# A helical minibinder on an RNaseH-like domain

The starting design is a 69-residue minibinder that lays its first helix across a putative RNaseH-like domain protein from unclassified Caudoviricetes.

Target sequence: MIKNIGGTILGIDPGEKGAASLIDIETEKVLFICDLSNEPEQQIQKLLCDYGNPSHCFIEKVGSRRGNAANAMFSFGENYGAIKAALRLNKVGFNYATPQKWQSWCGIYGANSTKKNGTKLRAFELCKKVYGSDLFLGPKGGLKDGRCDSVLIALYGKHFIGLTQSRKQNTLKSLK

Starting design: HEPPPSPSSARRFALRFLKVRLEFRLEDVEEALEEVLARDKNSIAARATRRIRDILRRILRALERLERR

The predicted pose of the binder on its target:
């Protein structure tokens, strides 16, 4: 039997309200989700210990924004850096997913997606219709929008990898 | 030992994902239509937006038929 199919892809929505999602590349099933905390590096380490290294990892690309409180941006930066450090120390390469690109691919980015609730509700509707709602609701029924985003970032990552592989093949054909 | 994934399962995932994306676009277009109609019911913008809404509705009906197969 040839075992050259699939692998996993890890999607990360950074921050203390974010999440990490591990998805089987071939089936697109969600293998594991966790809500991130103020110690995300330990959660990433445990995920890697439990499931092995993913074939690919995509983390949302976030920069500073005008109007954000300096303390919030610094705290976020510490969280963001800790996640990347955990990945690098475990030899997990990662790519960035810009919010504009992954949200556009999902159909979330648009005139009404500039409303804060509109984007989060659409992310949940998409995840719910594809995977069911249970994965994305907390114990008291509250929406875990970081979980939704992390899943969609992983699915976007799978799409991006497919496009990159196609472009490489087309380029090689052109040179021959 | 598990058989290879079914093509209909992967196709069904892709169709469901596309359908939801287009439902979001239809919602945006319907909201824009309400705004444009409130300003001028007979504007060029109102006619164009109405046409886009109708096209999206036809596409969604077609996707719904494909999803059932």
């Amino acid at each position: 039997m040839i075992k050259n199919i699939g692998g996993t892809i890890l999607g990360i929505d950074p921050g203390e309200k974010g999440a990490a999602s591990l998805i089987d590349i071939e089936t697109e099933k969600v293998l594991f989700i966790c809500d991130l905390s103020n110690e995300p590096e330990q959660q990433i380490q445990k995920l890697l210990c439990d499931y092995g290294n993913p074939s690919h990892c995509f983390i949302e690309k976030v920069g500073s924004r005008r109007g954000n409180a300096a303390n919030a941006m610094f705290s976020f930066g510490e969280n963001y850096g800790a996640i990347k450090a955990a990945l690098r120390l475990n030899k997990v390469g990662f790519n960035y997913a810009t919010p504009q690109k992954w949200q556009s691919w999902c159909g979330i980015y648009g005139a009404n997606s500039t409303k804060k609730n509109g984007t989060k509700l659409r992310a949940f509707e998409l995840c719910k219709k594809v995977y069911g709602s249970d994965l994305f609701l907390g114990p008291k029924g509250g929406l875990k929008d970081g979980r939704c985003d992390s899943v969609l970032i992983a699915l976007y990552g799978k799409h991006f990898i497919g496009l990159t592989q196609s472009r490489k093949q087309n380029t090689l054909k052109s040179l021959k | 030992h598990e058989p290879p994934p079914s093509p209909s399962s992967a196709r069904r995932f892709a169709l469901r994902f596309l359908k939801v994306r287009l439902e979001f676009r239809l919602e945006d277009v319907e909201e824009a239509l309400e705004e444009v109609l409130a300003r001028d019911k007979n504007s060029i913008a109102a006619r164009a937006t109405r046409r886009i809404r109708d096209i999206l509705r036809r596409i969604l009906r077609a996707l719904e038929r494909l999803e059932r197969r």

Near the beginning of this helix, binder F13 rests against target E28, V130 and L155. In the middle, binder F17, V20 and F24 gather around target L126, while binder R21 reaches the backbone of target W105. Salt bridges join binder E23 to target K129, and binder E27 and D28 to target R122.

All structures and binding effects described here are computed, and confirming them would take experiments. Each variant is made from the best design so far.

## Around target R122 and W105

D28->E underperforms the starting design in silico by a wide margin. The aspartate touches target N112 and pairs with target R122, whereas the variant cannot be placed reliably on the target. Glutamate keeps the charge but adds a methylene, which suggests that the reach of the acid matters here.

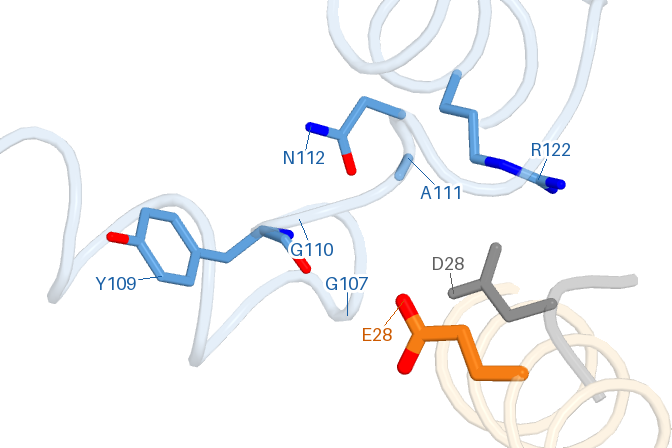
Binder D28->E near target A111, N112 and R122, with the old side chain gray, the new one orange and target residues blue. Here and below, any dashes link polar atoms that lie close in one sampled model; some don't hold up in repeat predictions, and the text doesn't count them.

F24->L + E27->D also underperforms heavily. Binder F24 lies among target I108, R122, E125 and L126, with a hydrogen bond from its backbone to R122, the arginine that also pairs with binder E27. The variant has no dependable binding mode. Either the lost ring or the shorter acid could be responsible.

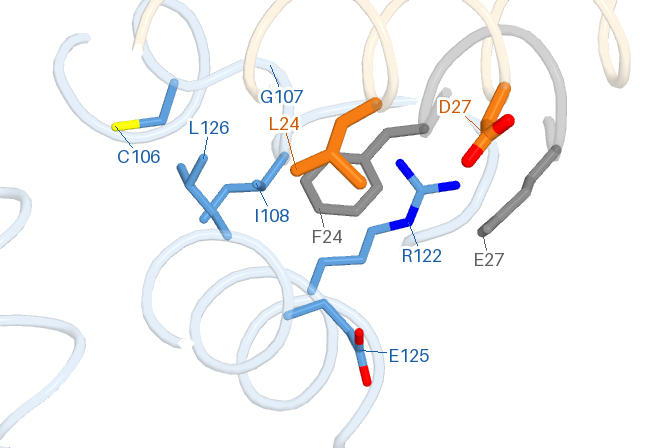
Binder F24->L + E27->D beside target I108, R122, E125 and L126.

With R21->E, the design greatly underperforms in silico. The arginine donates a hydrogen bond to the backbone of target W105 and leans on target C106, while the variant's placement is uncertain. Glutamate cannot donate that bond, and its negative charge probably sits poorly beside backbone carbonyls.

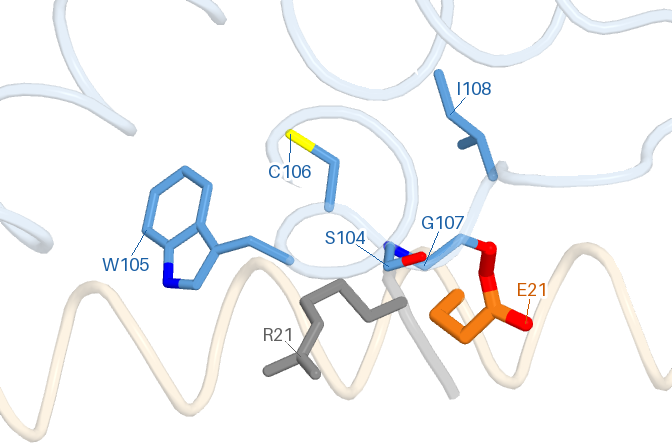
Binder R21->E next to target W105, C106 and G107.

F24->D underperforms severely, so the starting design remains the best so far. No convincing complex is predicted. An acid might seem a natural partner for target R122, but the ring it replaces also covers target I108 and L126. A small, charged group is likely a poor match for that nonpolar surface.

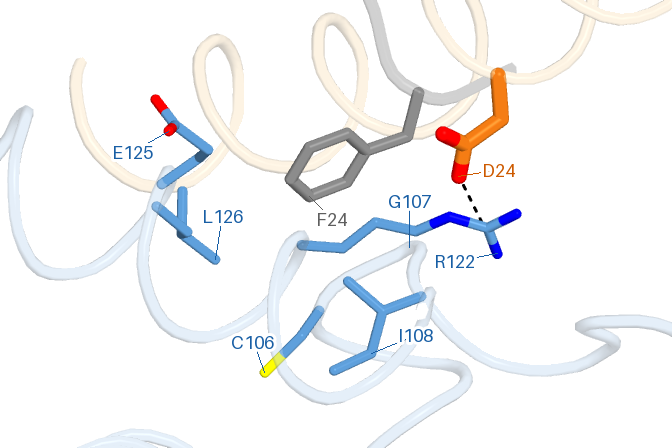
Binder F24->D among target I108, R122, E125 and L126.

## From target T27 to the middle of the interface

F13->I + E31->V outperforms the starting design in silico by a large margin and becomes the best design so far. Binder I13 still touches target E28 and V130, but trades L155 for Y131. The binder shifts, and its S9 and A10 gain hydrogen bonds to the backbone of target T27. Binder E31 only grazes target N112, and V31 has no lasting contact. The smaller, branched isoleucine plausibly lets the helix settle against the target loop, although neither substitution is tested alone.

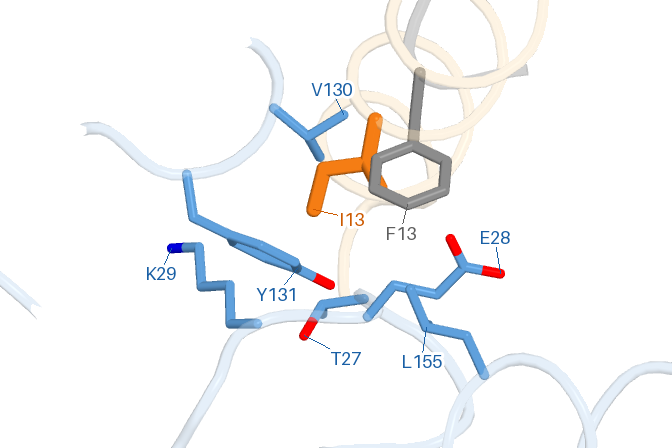
Binder F13->I with target T27, E28, V130, Y131 and L155.

R21->Q outperforms that design in silico and is carried forward with the previous pair. Glutamine preserves the hydrogen bond to the backbone of target W105 and adds one to that of C106. Nearby, binder R25 gains a bond to the backbone of target Y109. Since arginine and glutamine are donors and glutamate is not, the position appears to need hydrogen-bond donation more than positive charge.

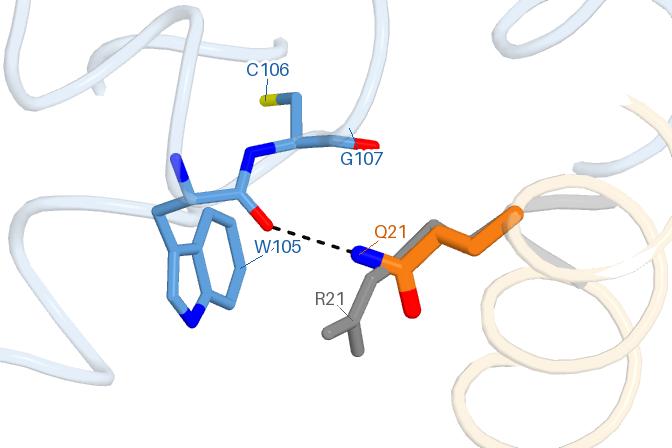
Binder R21->Q beside target W105, C106 and G107.

F17->N strongly underperforms the new best design so far. The phenylalanine occupies a hydrophobic patch formed by target W105, C106, L126, V130 and L155, and without it the binder finds no well-defined position. Asparagine is probably too small and polar to cover this patch.

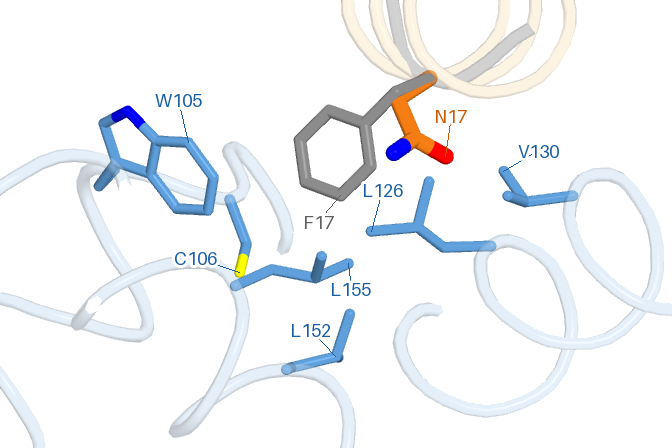
Binder F17->N, laid onto the earlier design's pose, among target W105, C106, L126, V130 and L155.

V20->M likewise underperforms by a wide margin. Methionine retains valine's contacts with target L126 and K129 and extends to E125. However, the salt bridge from binder E23 to target K129 disappears, binder K19 approaches that same positive lysine, and binder R25 loses its bond to target Y109. The longer side chain seems to add contact at the expense of the surrounding polar interactions.

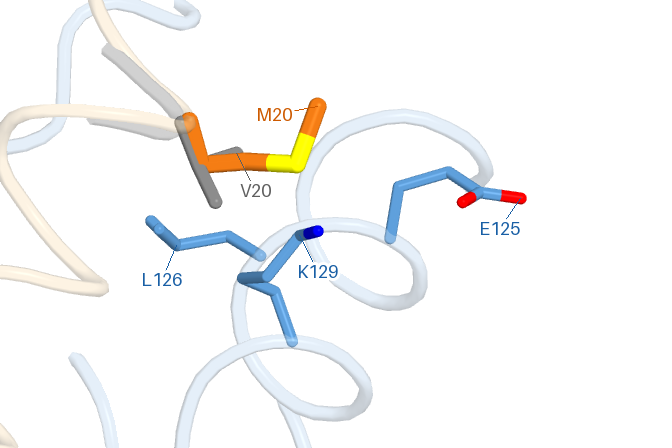
Binder V20->M against target E125, L126 and K129.

## The rim of the interface and the surface around target L126

S9->R underperforms in silico. Serine hydrogen-bonds to the backbone of target T27, whereas arginine finds no stable partner. Binder A10 also loses its backbone bond to T27, and binder I13 its contact with target V130. A small polar residue may be what allows this end of the helix to approach closely.

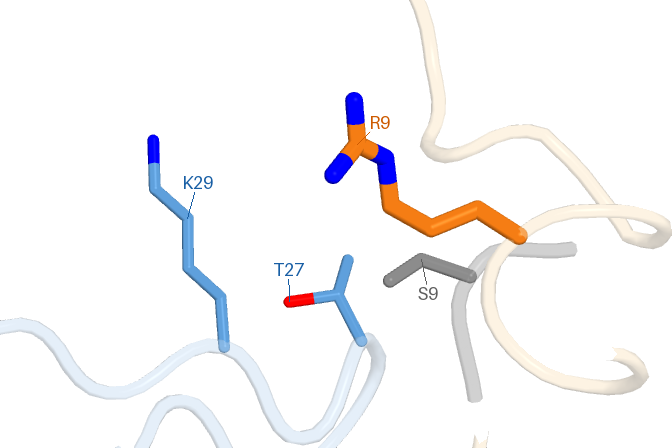
Binder S9->R near target T27 and K29.

The variant R11->N + N42->D underperforms as well. Neither binder position holds a contact with the target before or after, yet the bonds from binder Q21 to target C106 and from binder R25 to target Y109 are lost. Local contacts do not explain these distant effects.

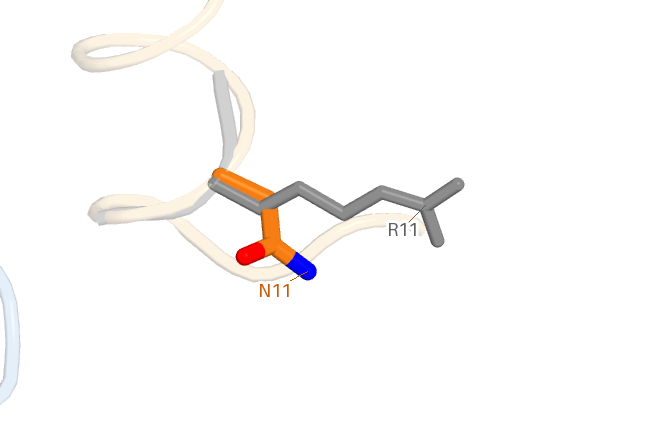
Binder R11->N, with no target residue close enough to be drawn.

E23->F + F24->Y greatly underperforms the best design so far, and its predicted placement is unreliable. Phenylalanine cannot replace the salt bridge from binder E23 to target K129, and tyrosine adds a hydroxyl to a ring that lies against target I108 and L126. Either change could be costly.

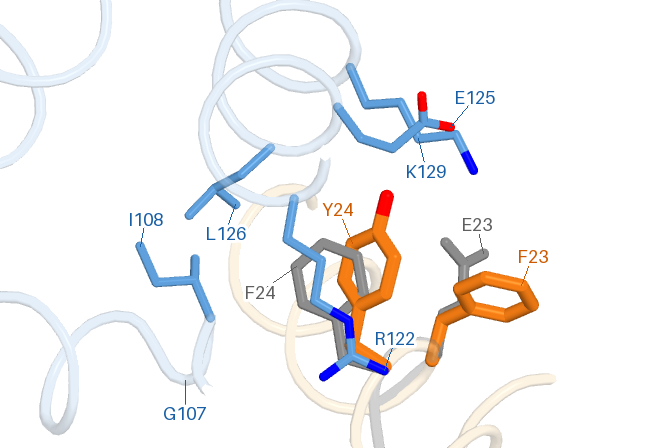
Binder E23->F + F24->Y, laid onto the earlier design's pose, near target I108, R122, L126 and K129.

A32->Y performs about on a par with the best design so far and is not carried forward. Neither side chain engages the target consistently, so the added ring presumably has little to gain or disturb.

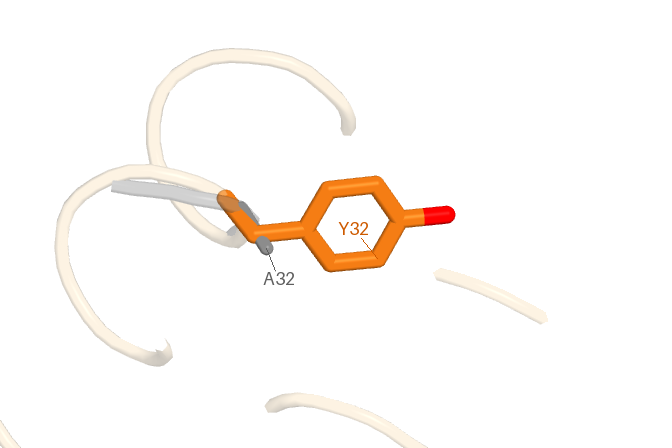
Binder A32->Y, with no target residue near enough to appear.

With S8->R, the design underperforms in silico. This binder loop position has no persistent target contact in either form, but its neighbours S9 and A10 lose their hydrogen bonds to target T27. Serine often caps the start of a helix, so replacing it may alter how those neighbours are presented.

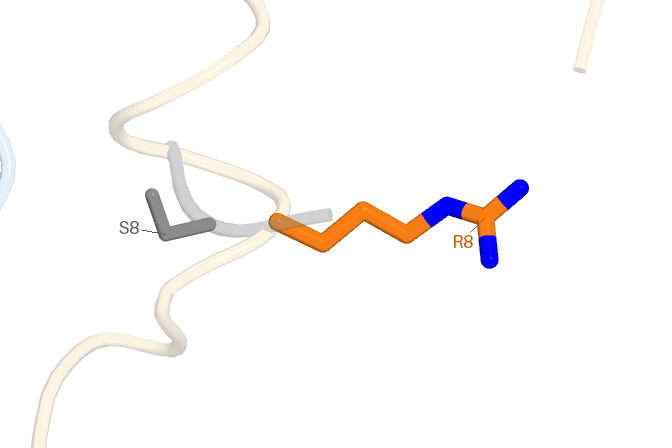
Binder S8->R, with no target residue within drawing distance.

S9->H + F24->I underperforms severely. It replaces both the serine that bonds to target T27 and the ring that covers target I108 and L126, leaving no trustworthy model of the complex. Histidine may be too bulky and isoleucine a poor stand-in for a flat ring, but their effects cannot be separated.

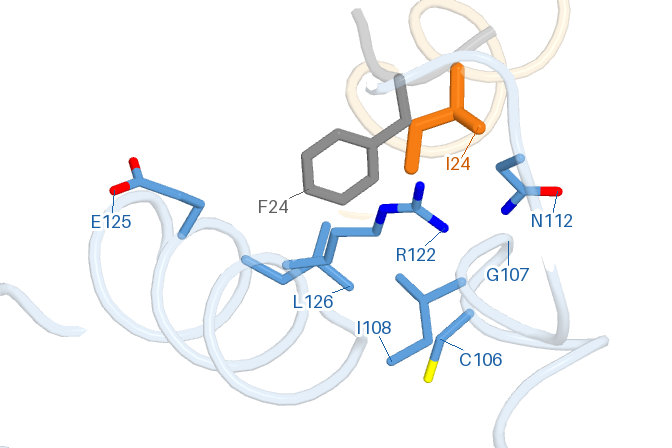
Binder F24->I beside target I108, R122, E125 and L126.

A10->L + L18->R underperforms in silico. Binder L10 still touches target T27, but lacks alanine's backbone bond to it and the contact with target E28. Binder S9 also releases T27, and binder Q21 loses its bond to target C106. Crowding by leucine is a reasonable explanation, though binder position 18, which has no steady contact in either form, could contribute indirectly.

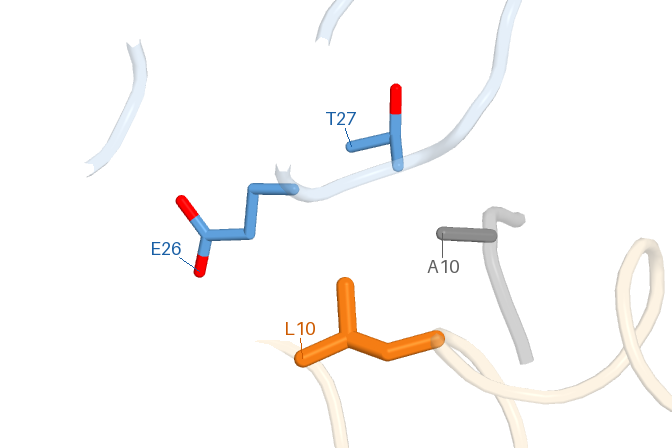
Binder A10->L near target E26 and T27, with the old binder laid onto the new pose.

F24->W + D28->I underperforms by a large margin, with no clear binding mode predicted. Tryptophan may overfill the space between target I108 and L126, while isoleucine cannot maintain the salt bridge from binder D28 to target R122. The share due to each is unknown.

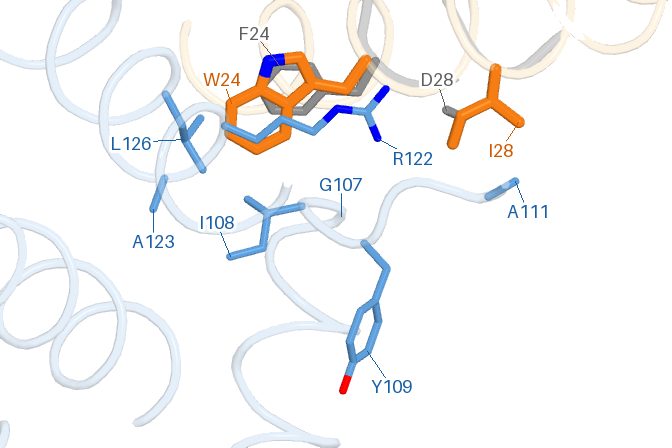
Binder F24->W + D28->I, laid onto the earlier design's pose, near target I108, A111, R122 and L126.

## The interface as a whole

The best design overall carries F13->I + R21->Q + E31->V. It far outperforms the starting design in silico, and its interface is predicted with confidence.

Final design: HEPPPSPSSARRIALRFLKVQLEFRLEDVEVALEEVLARDKNSIAARATRRIRDILRRILRALERLERR

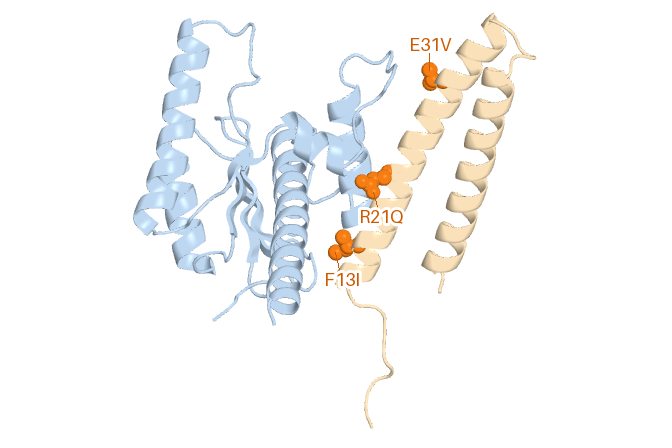
The whole final complex, with the target pale blue, the binder pale orange and the side chains that differ from the start as orange spheres.

The predictions favor a helix with a closely fitted nonpolar face, formed by binder I13, F17, V20 and F24, along the target surface that includes V130, L126 and I108. Phenylalanine is preferred at 17 and compact valine at 20. Every variant that replaces F24 fares much worse, although only aspartate is tested alone.

Around this face, they favor small residues at binder positions 8 to 10 near target T27, and a neutral donor at 21 for the backbone of target W105 and C106. They also favor keeping the acids: binder E23 for target K129, and binder E27 and the short D28 for target R122. The changes to avoid are small polar groups in place of the central rings, an acid at binder position 21, extra length at 20 or 28, and bulk where the helix begins.